Reading the interface between a minibinder and a phage tail assembly chaperone

The starting design is an 82-residue helical minibinder that lays its first two helices against a phage tail assembly chaperone from Clostridium. The structures and outcomes that follow are computed with a structural model, and although plausible, none has been checked by experiment.

Target sequence: MNIVEKLMKLDKGTLEIPSKEITMKLAKLKGEEVTFRCKAIDPERMSEIQEESFEIVDGNMKIVNTFKMKALMITESCDDVFKNADLLKHFKAPSPIELMKEIMLNGEIDDLNEVVQAVNGYEKDLKKKNK

Starting binder: SSNAIILLRYYLDKKLPKKKKFDEEAFQVLKSILEQMKKEFPGNKDDLQKNIDYLERQRGTDKIKEIKKRLEELIERVEEDN

At the binder's amino terminus, the backbone of Ser1 hydrogen-bonds to target Glu114 and Gln117. Along helix 1, Asn3 hydrogen-bonds to target Asn113 and Gln117, Ile6 and Leu7 cover a surface that includes target Phe54, Val64, Met69 and Tyr122, and Tyr10 and Lys15 both engage target Glu51. Helix 2 follows the target strand from Met61 to Val64, while Glu76 in helix 4 pairs with target Lys131.

Each mutant is made from the best design so far, called the template, and is compared with it. A substitution is carried forward only when the mutant ranks better.

The first mutant, Glu24Gln, is predicted to be neutral. This helix 2 position has no lasting contact with the target as either an acid or an amide, so removing the charge breaks no evident interaction.

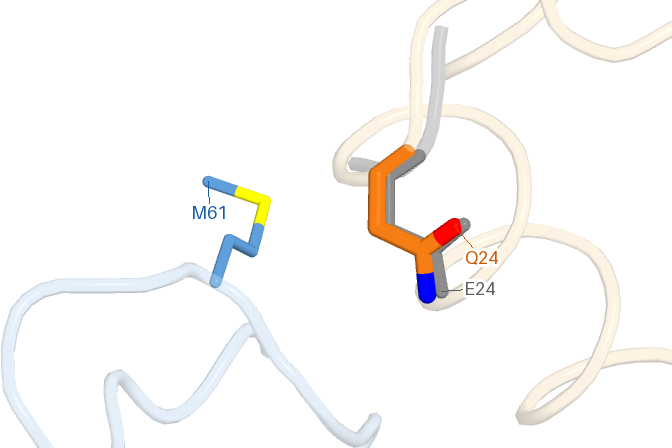
Glu24Gln near target Met61, with the old side chain in gray, the new one in orange and the target residue in blue. Here and below, any dashes link polar atoms that lie close in one sampled model; some don't hold up in repeat predictions, and the text doesn't count them.

Ile33Leu leaves predicted affinity about the same. Both isomers rest against target Val64 from helix 2. Binder Leu7 gains contact with target Thr66, while binder Ser32 loses its contact with target Ile63 and its hydrogen bond to the Val64 backbone. Isoleucine stays.

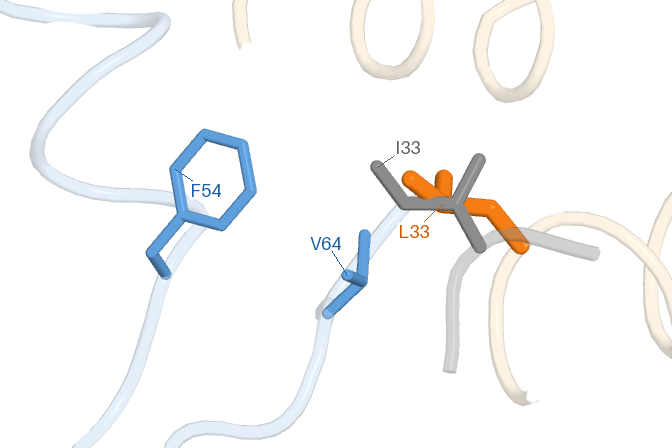
Ile33Leu with target Phe54 and Val64.

Glu80Arg ranks level with the template. The substitution reverses a charge on helix 4, but neither side chain settles against the target.

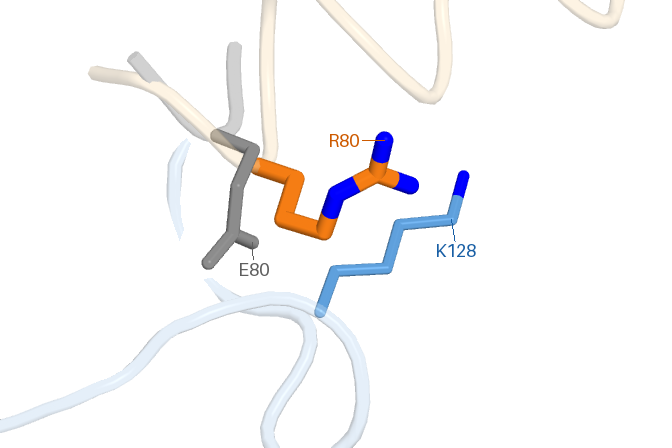
Glu80Arg with target Lys128.

Val29Asp is a better predicted binder and becomes the template. On helix 2, valine lies against target Phe54 and Lys62. Aspartate keeps both contacts and adds a salt bridge to the lysine, which is the likely source of the gain. The surrounding packing also shifts: for example, binder Ile33 picks up target Phe54 as binder Tyr10 lets go of it. A nonpolar interface residue can be worth exchanging when an opposite charge lies within reach of its replacement.

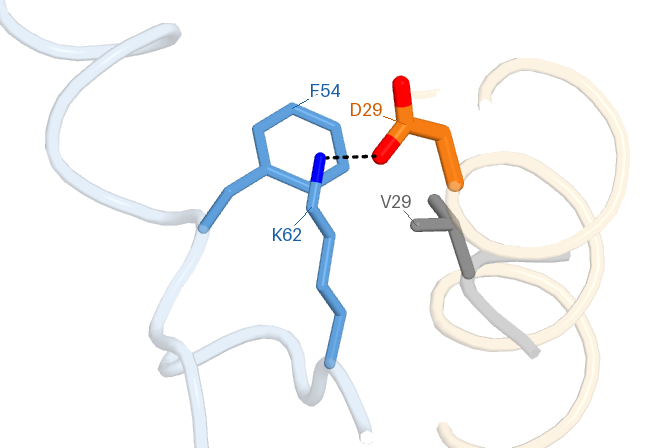
Val29Asp with target Phe54 and Lys62.

With Asp81Asn, the ranking is essentially unchanged. The residue sits at the end of helix 4 and makes no persistent target contact, with or without its charge.

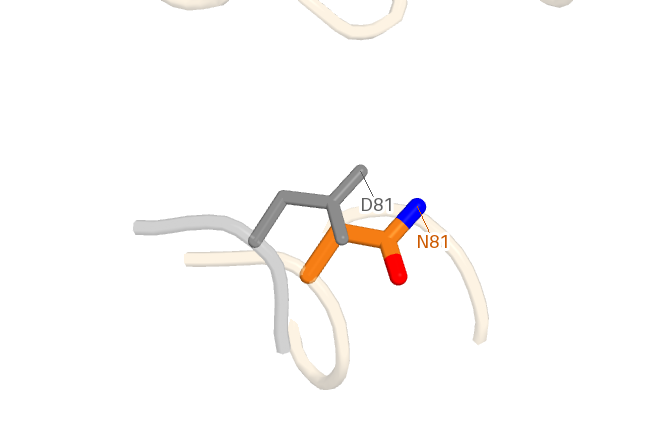
Asp81Asn, with no target residue close enough to draw.

Ser1Gly is predicted to be beneficial, and it joins Asp29 in the template. In the Asp29 design, the backbone of Ser1 hydrogen-bonds only to target Gln117. The glycine backbone reaches target Glu114 as well, recovering a bond seen in the starting design. Glycine allows a wider range of backbone angles, which may help the terminus meet both partners.

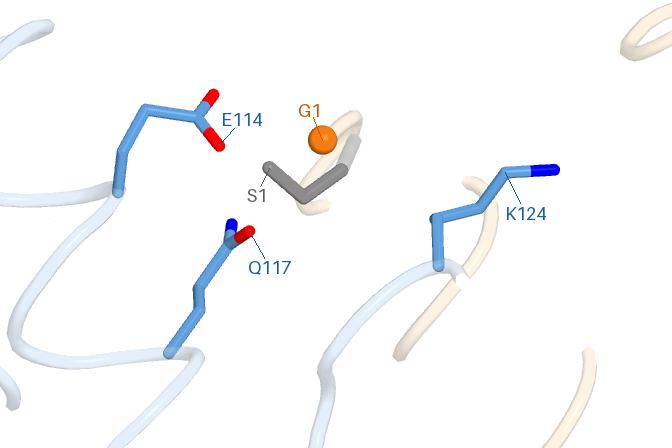
Ser1Gly with target Glu114, Gln117 and Lys124.

Leu7Arg is a far poorer predicted binder and is discarded. Leucine on helix 1 nestles against target Gln50, Phe54 and Val64. The mutant cannot be placed reliably on the target, so its contacts are unknown. A reasonable inference is that this largely hydrophobic site cannot accommodate a long, charged side chain, which would have to shed water with little compensation.

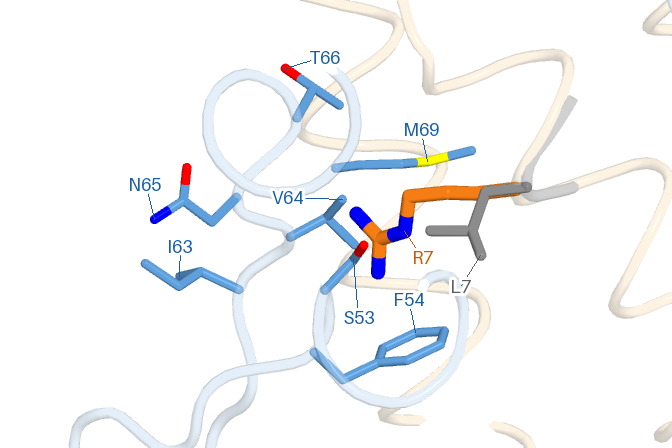
Leu7Arg overlaid on the template's pose, among target residues including Phe54, Val64 and Met69.

Lys19Phe makes no real difference to predicted affinity. Neither residue holds a target contact from this loop. Binder Asp29 loses its contact with target Phe54 at no apparent cost, and the template is retained.

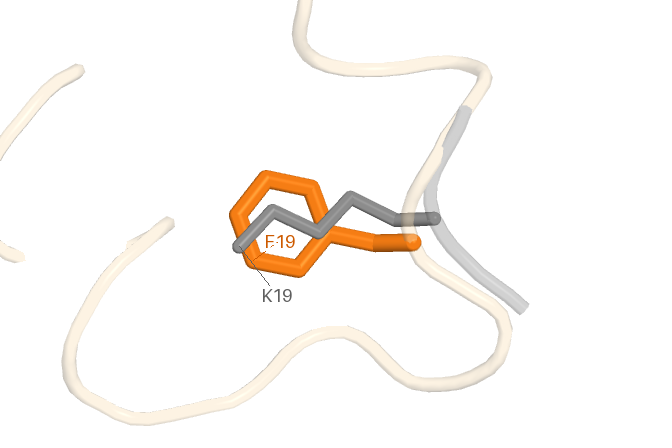
Lys19Phe, with no target residue in drawing range.

Glu56Lys is neutral in the prediction. This charge reversal falls on helix 3, outside the interface. A contact between binder Glu79 and target Lys124 disappears, which suggests that it contributes little.

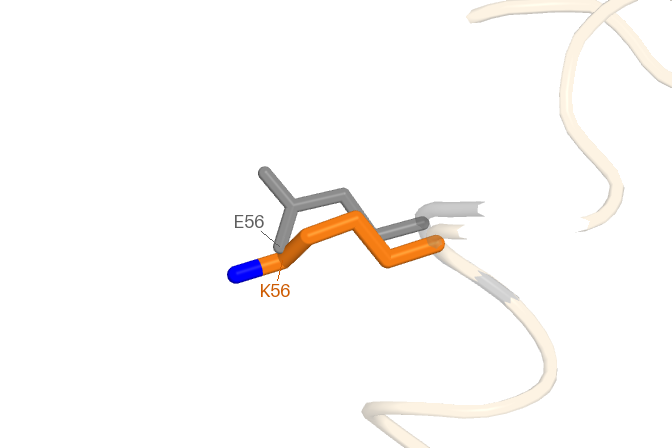
Glu56Lys, with no target residue near enough to show.

Ile6Leu ranks alongside the template and is not adopted. Leucine meets the same target residues as isoleucine, namely Met69, Gln117 and Tyr122. This part of the interface seems to accept an aliphatic side chain of this size wherever it branches.

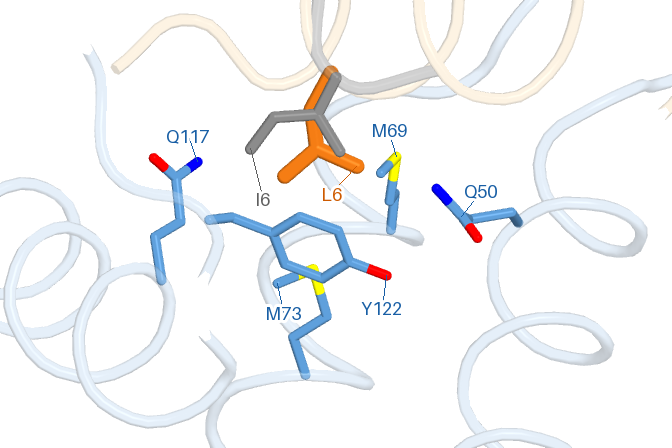
Ile6Leu among target residues including Met69, Gln117 and Tyr122.

For Tyr11Asp, predicted affinity is higher, and the substitution is carried forward. The helix 1 tyrosine leans on target Phe54, whereas aspartate only grazes it, and binder Glu79 loses its contact with target Lys124. The contacts therefore do not explain the gain. An added negative charge might suit the neighborhood of binder Lys15 and target Lys62, but no new salt bridge supports that idea.

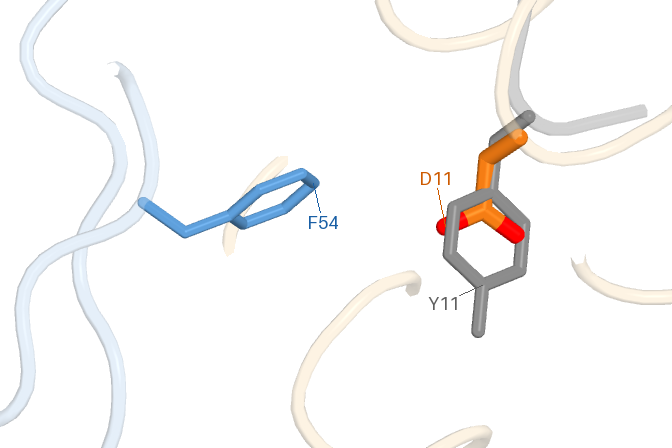
Tyr11Asp with target Phe54.

Gln28Glu is an equivalent predicted binder, so glutamine stays. From helix 2, glutamine lies against target Lys62. Glutamate could in principle pair with that lysine, yet it hardly makes contact. Opposite charges need suitable geometry to form a salt bridge.

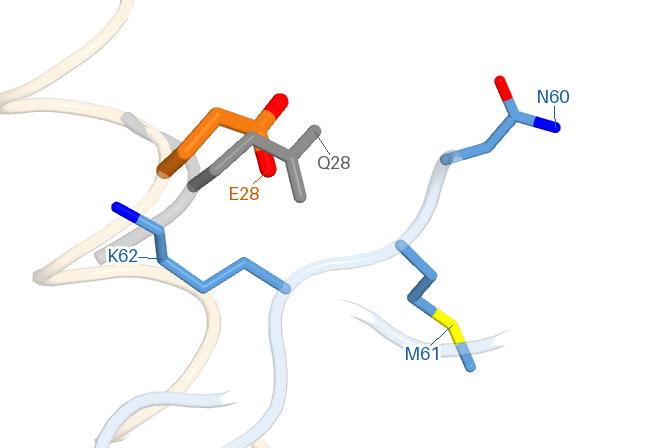
Gln28Glu with target Asn60, Met61 and Lys62.

Asn3His is predicted to be strongly deleterious. Asparagine sits against target Met69 and hydrogen-bonds to target Asn113 and Gln117, while the histidine mutant yields no trustworthy arrangement of the complex. Histidine can also donate and accept hydrogen bonds, but its larger ring probably cannot match the fit of the small amide. The template keeps asparagine.

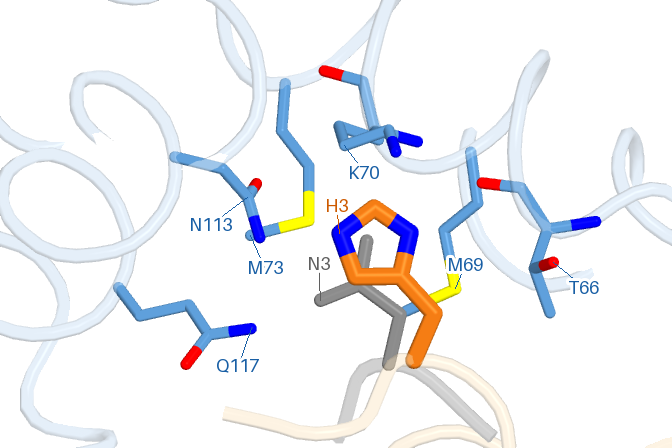
Asn3His overlaid on the template's pose, among target residues including Met69, Asn113 and Gln117.

Tyr10Trp ranks about the same as the template. Both rings reach from helix 1 to cover target Ser47, Gln50 and Glu51. Tyrosine hydrogen-bonds to Glu51, and tryptophan bonds to Ser47 and Gln50 instead. Elsewhere, binder Leu7 gains target Met69, but binder Lys15 comes close to the like charge of target Lys62. These changes may offset one another, and tyrosine is retained.

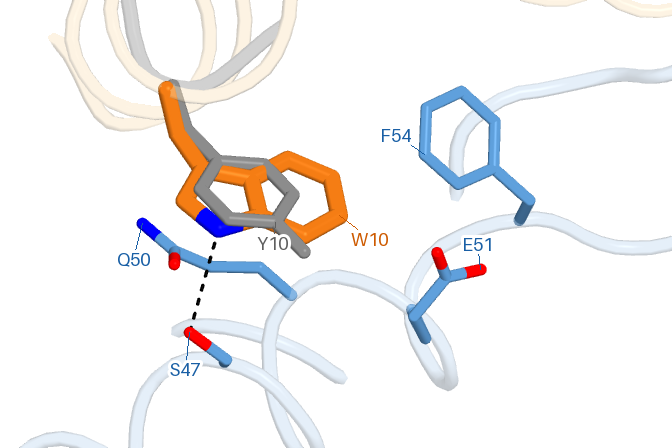
Tyr10Trp with target Ser47, Gln50, Glu51 and Phe54.

With Lys15Arg, predicted affinity is lower, so lysine remains. Both helix 1 residues form a salt bridge to target Glu51. Arginine, however, lies against target Phe54 in place of Glu51 and brings its positive charge near target Lys62. Binder Gln36 also loses its hydrogen bond to target Thr66. The repulsion and the lost bond may outweigh the extra packing gained by binder Leu7 and Tyr10.

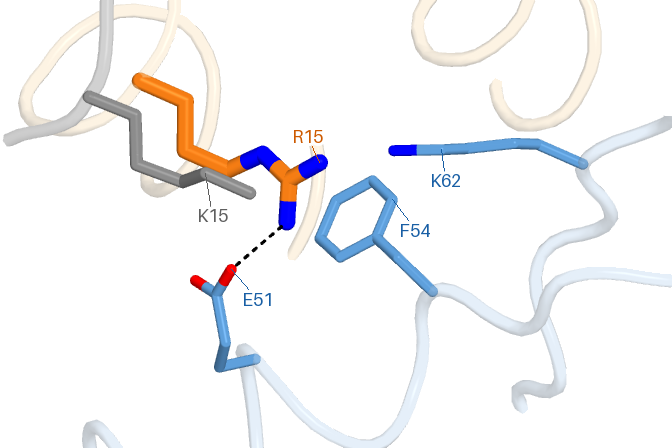
Lys15Arg with target Glu51, Phe54 and Lys62.

Asp29Glu ranks worse and is set aside. Glutamate still touches target Phe54 and forms the salt bridge to target Lys62, so charge alone cannot account for the preference at this position. Its extra methylene may nudge the binder out of place. Although binder Leu7 gains packing, binder Asn3 loses its hydrogen bond to target Asn113, binder Tyr10 and Ser32 lose some contact, and binder Lys15 approaches target Lys62.

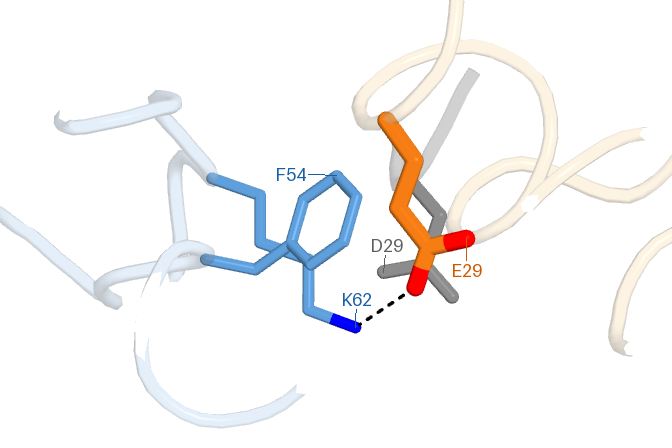
Asp29Glu with target Phe54 and Lys62.

Ser32Trp has far lower predicted affinity and is not kept. Serine fits where helix 2 passes target Lys62 and Ile63. No dependable binding geometry emerges with tryptophan, most likely because there is too little room for an indole ring between helix and strand.

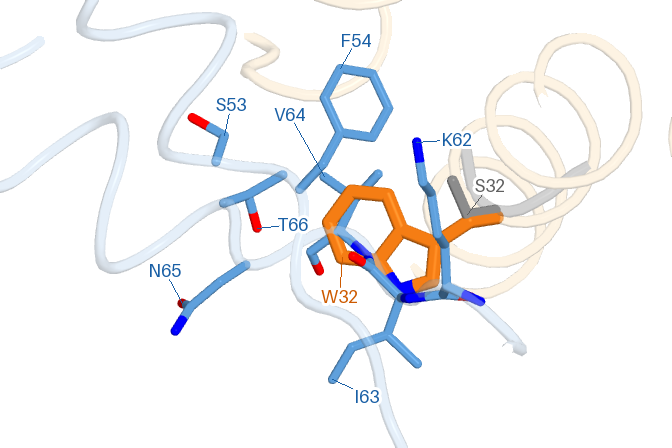
Ser32Trp overlaid on the template's pose, among target residues including Phe54, Lys62, Ile63 and Val64.

The best design overall is Ser1Gly/Tyr11Asp/Val29Asp. It is a far better predicted binder than the starting design, and its interface is modelled with confidence.

Final binder: GSNAIILLRYDLDKKLPKKKKFDEEAFQDLKSILEQMKKEFPGNKDDLQKNIDYLERQRGTDKIKEIKKRLEELIERVEEDN

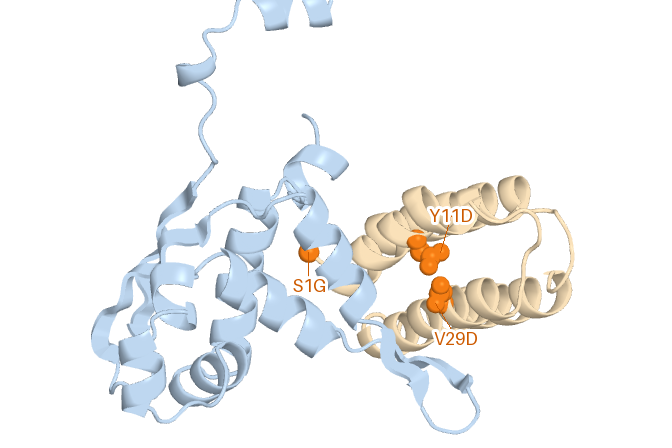
The final complex, with the target in pale blue, the binder in pale orange and the side chains that differ from the start as orange spheres.

The predictions favor a binder that engages this target through its amino terminus and first two helices. Glycine at position 1 offers its backbone to target Glu114 and Gln117, and asparagine at position 3 supplies a compact amide for target Asn113 and Gln117. Aliphatic side chains at positions 6, 7 and 33 cover target Met69, Tyr122, Phe54 and Val64, with isoleucine and leucine about equal at 6 and 33. Position 10 accepts either tyrosine or tryptophan, each an aromatic ring able to hydrogen-bond.

Among charged residues, the predictions favor lysine at position 15 for target Glu51 and aspartate at position 29 for target Lys62. They also prefer aspartate to tyrosine at position 11, for reasons that remain unclear. The substitutions tried away from the interface offer no predicted gain. The modelled outcomes argue most strongly against arginine at position 7, histidine at position 3 and the bulk of tryptophan at position 32, and they also disfavor lengthening the binder's side chain at position 15 or 29, even when its charge is preserved.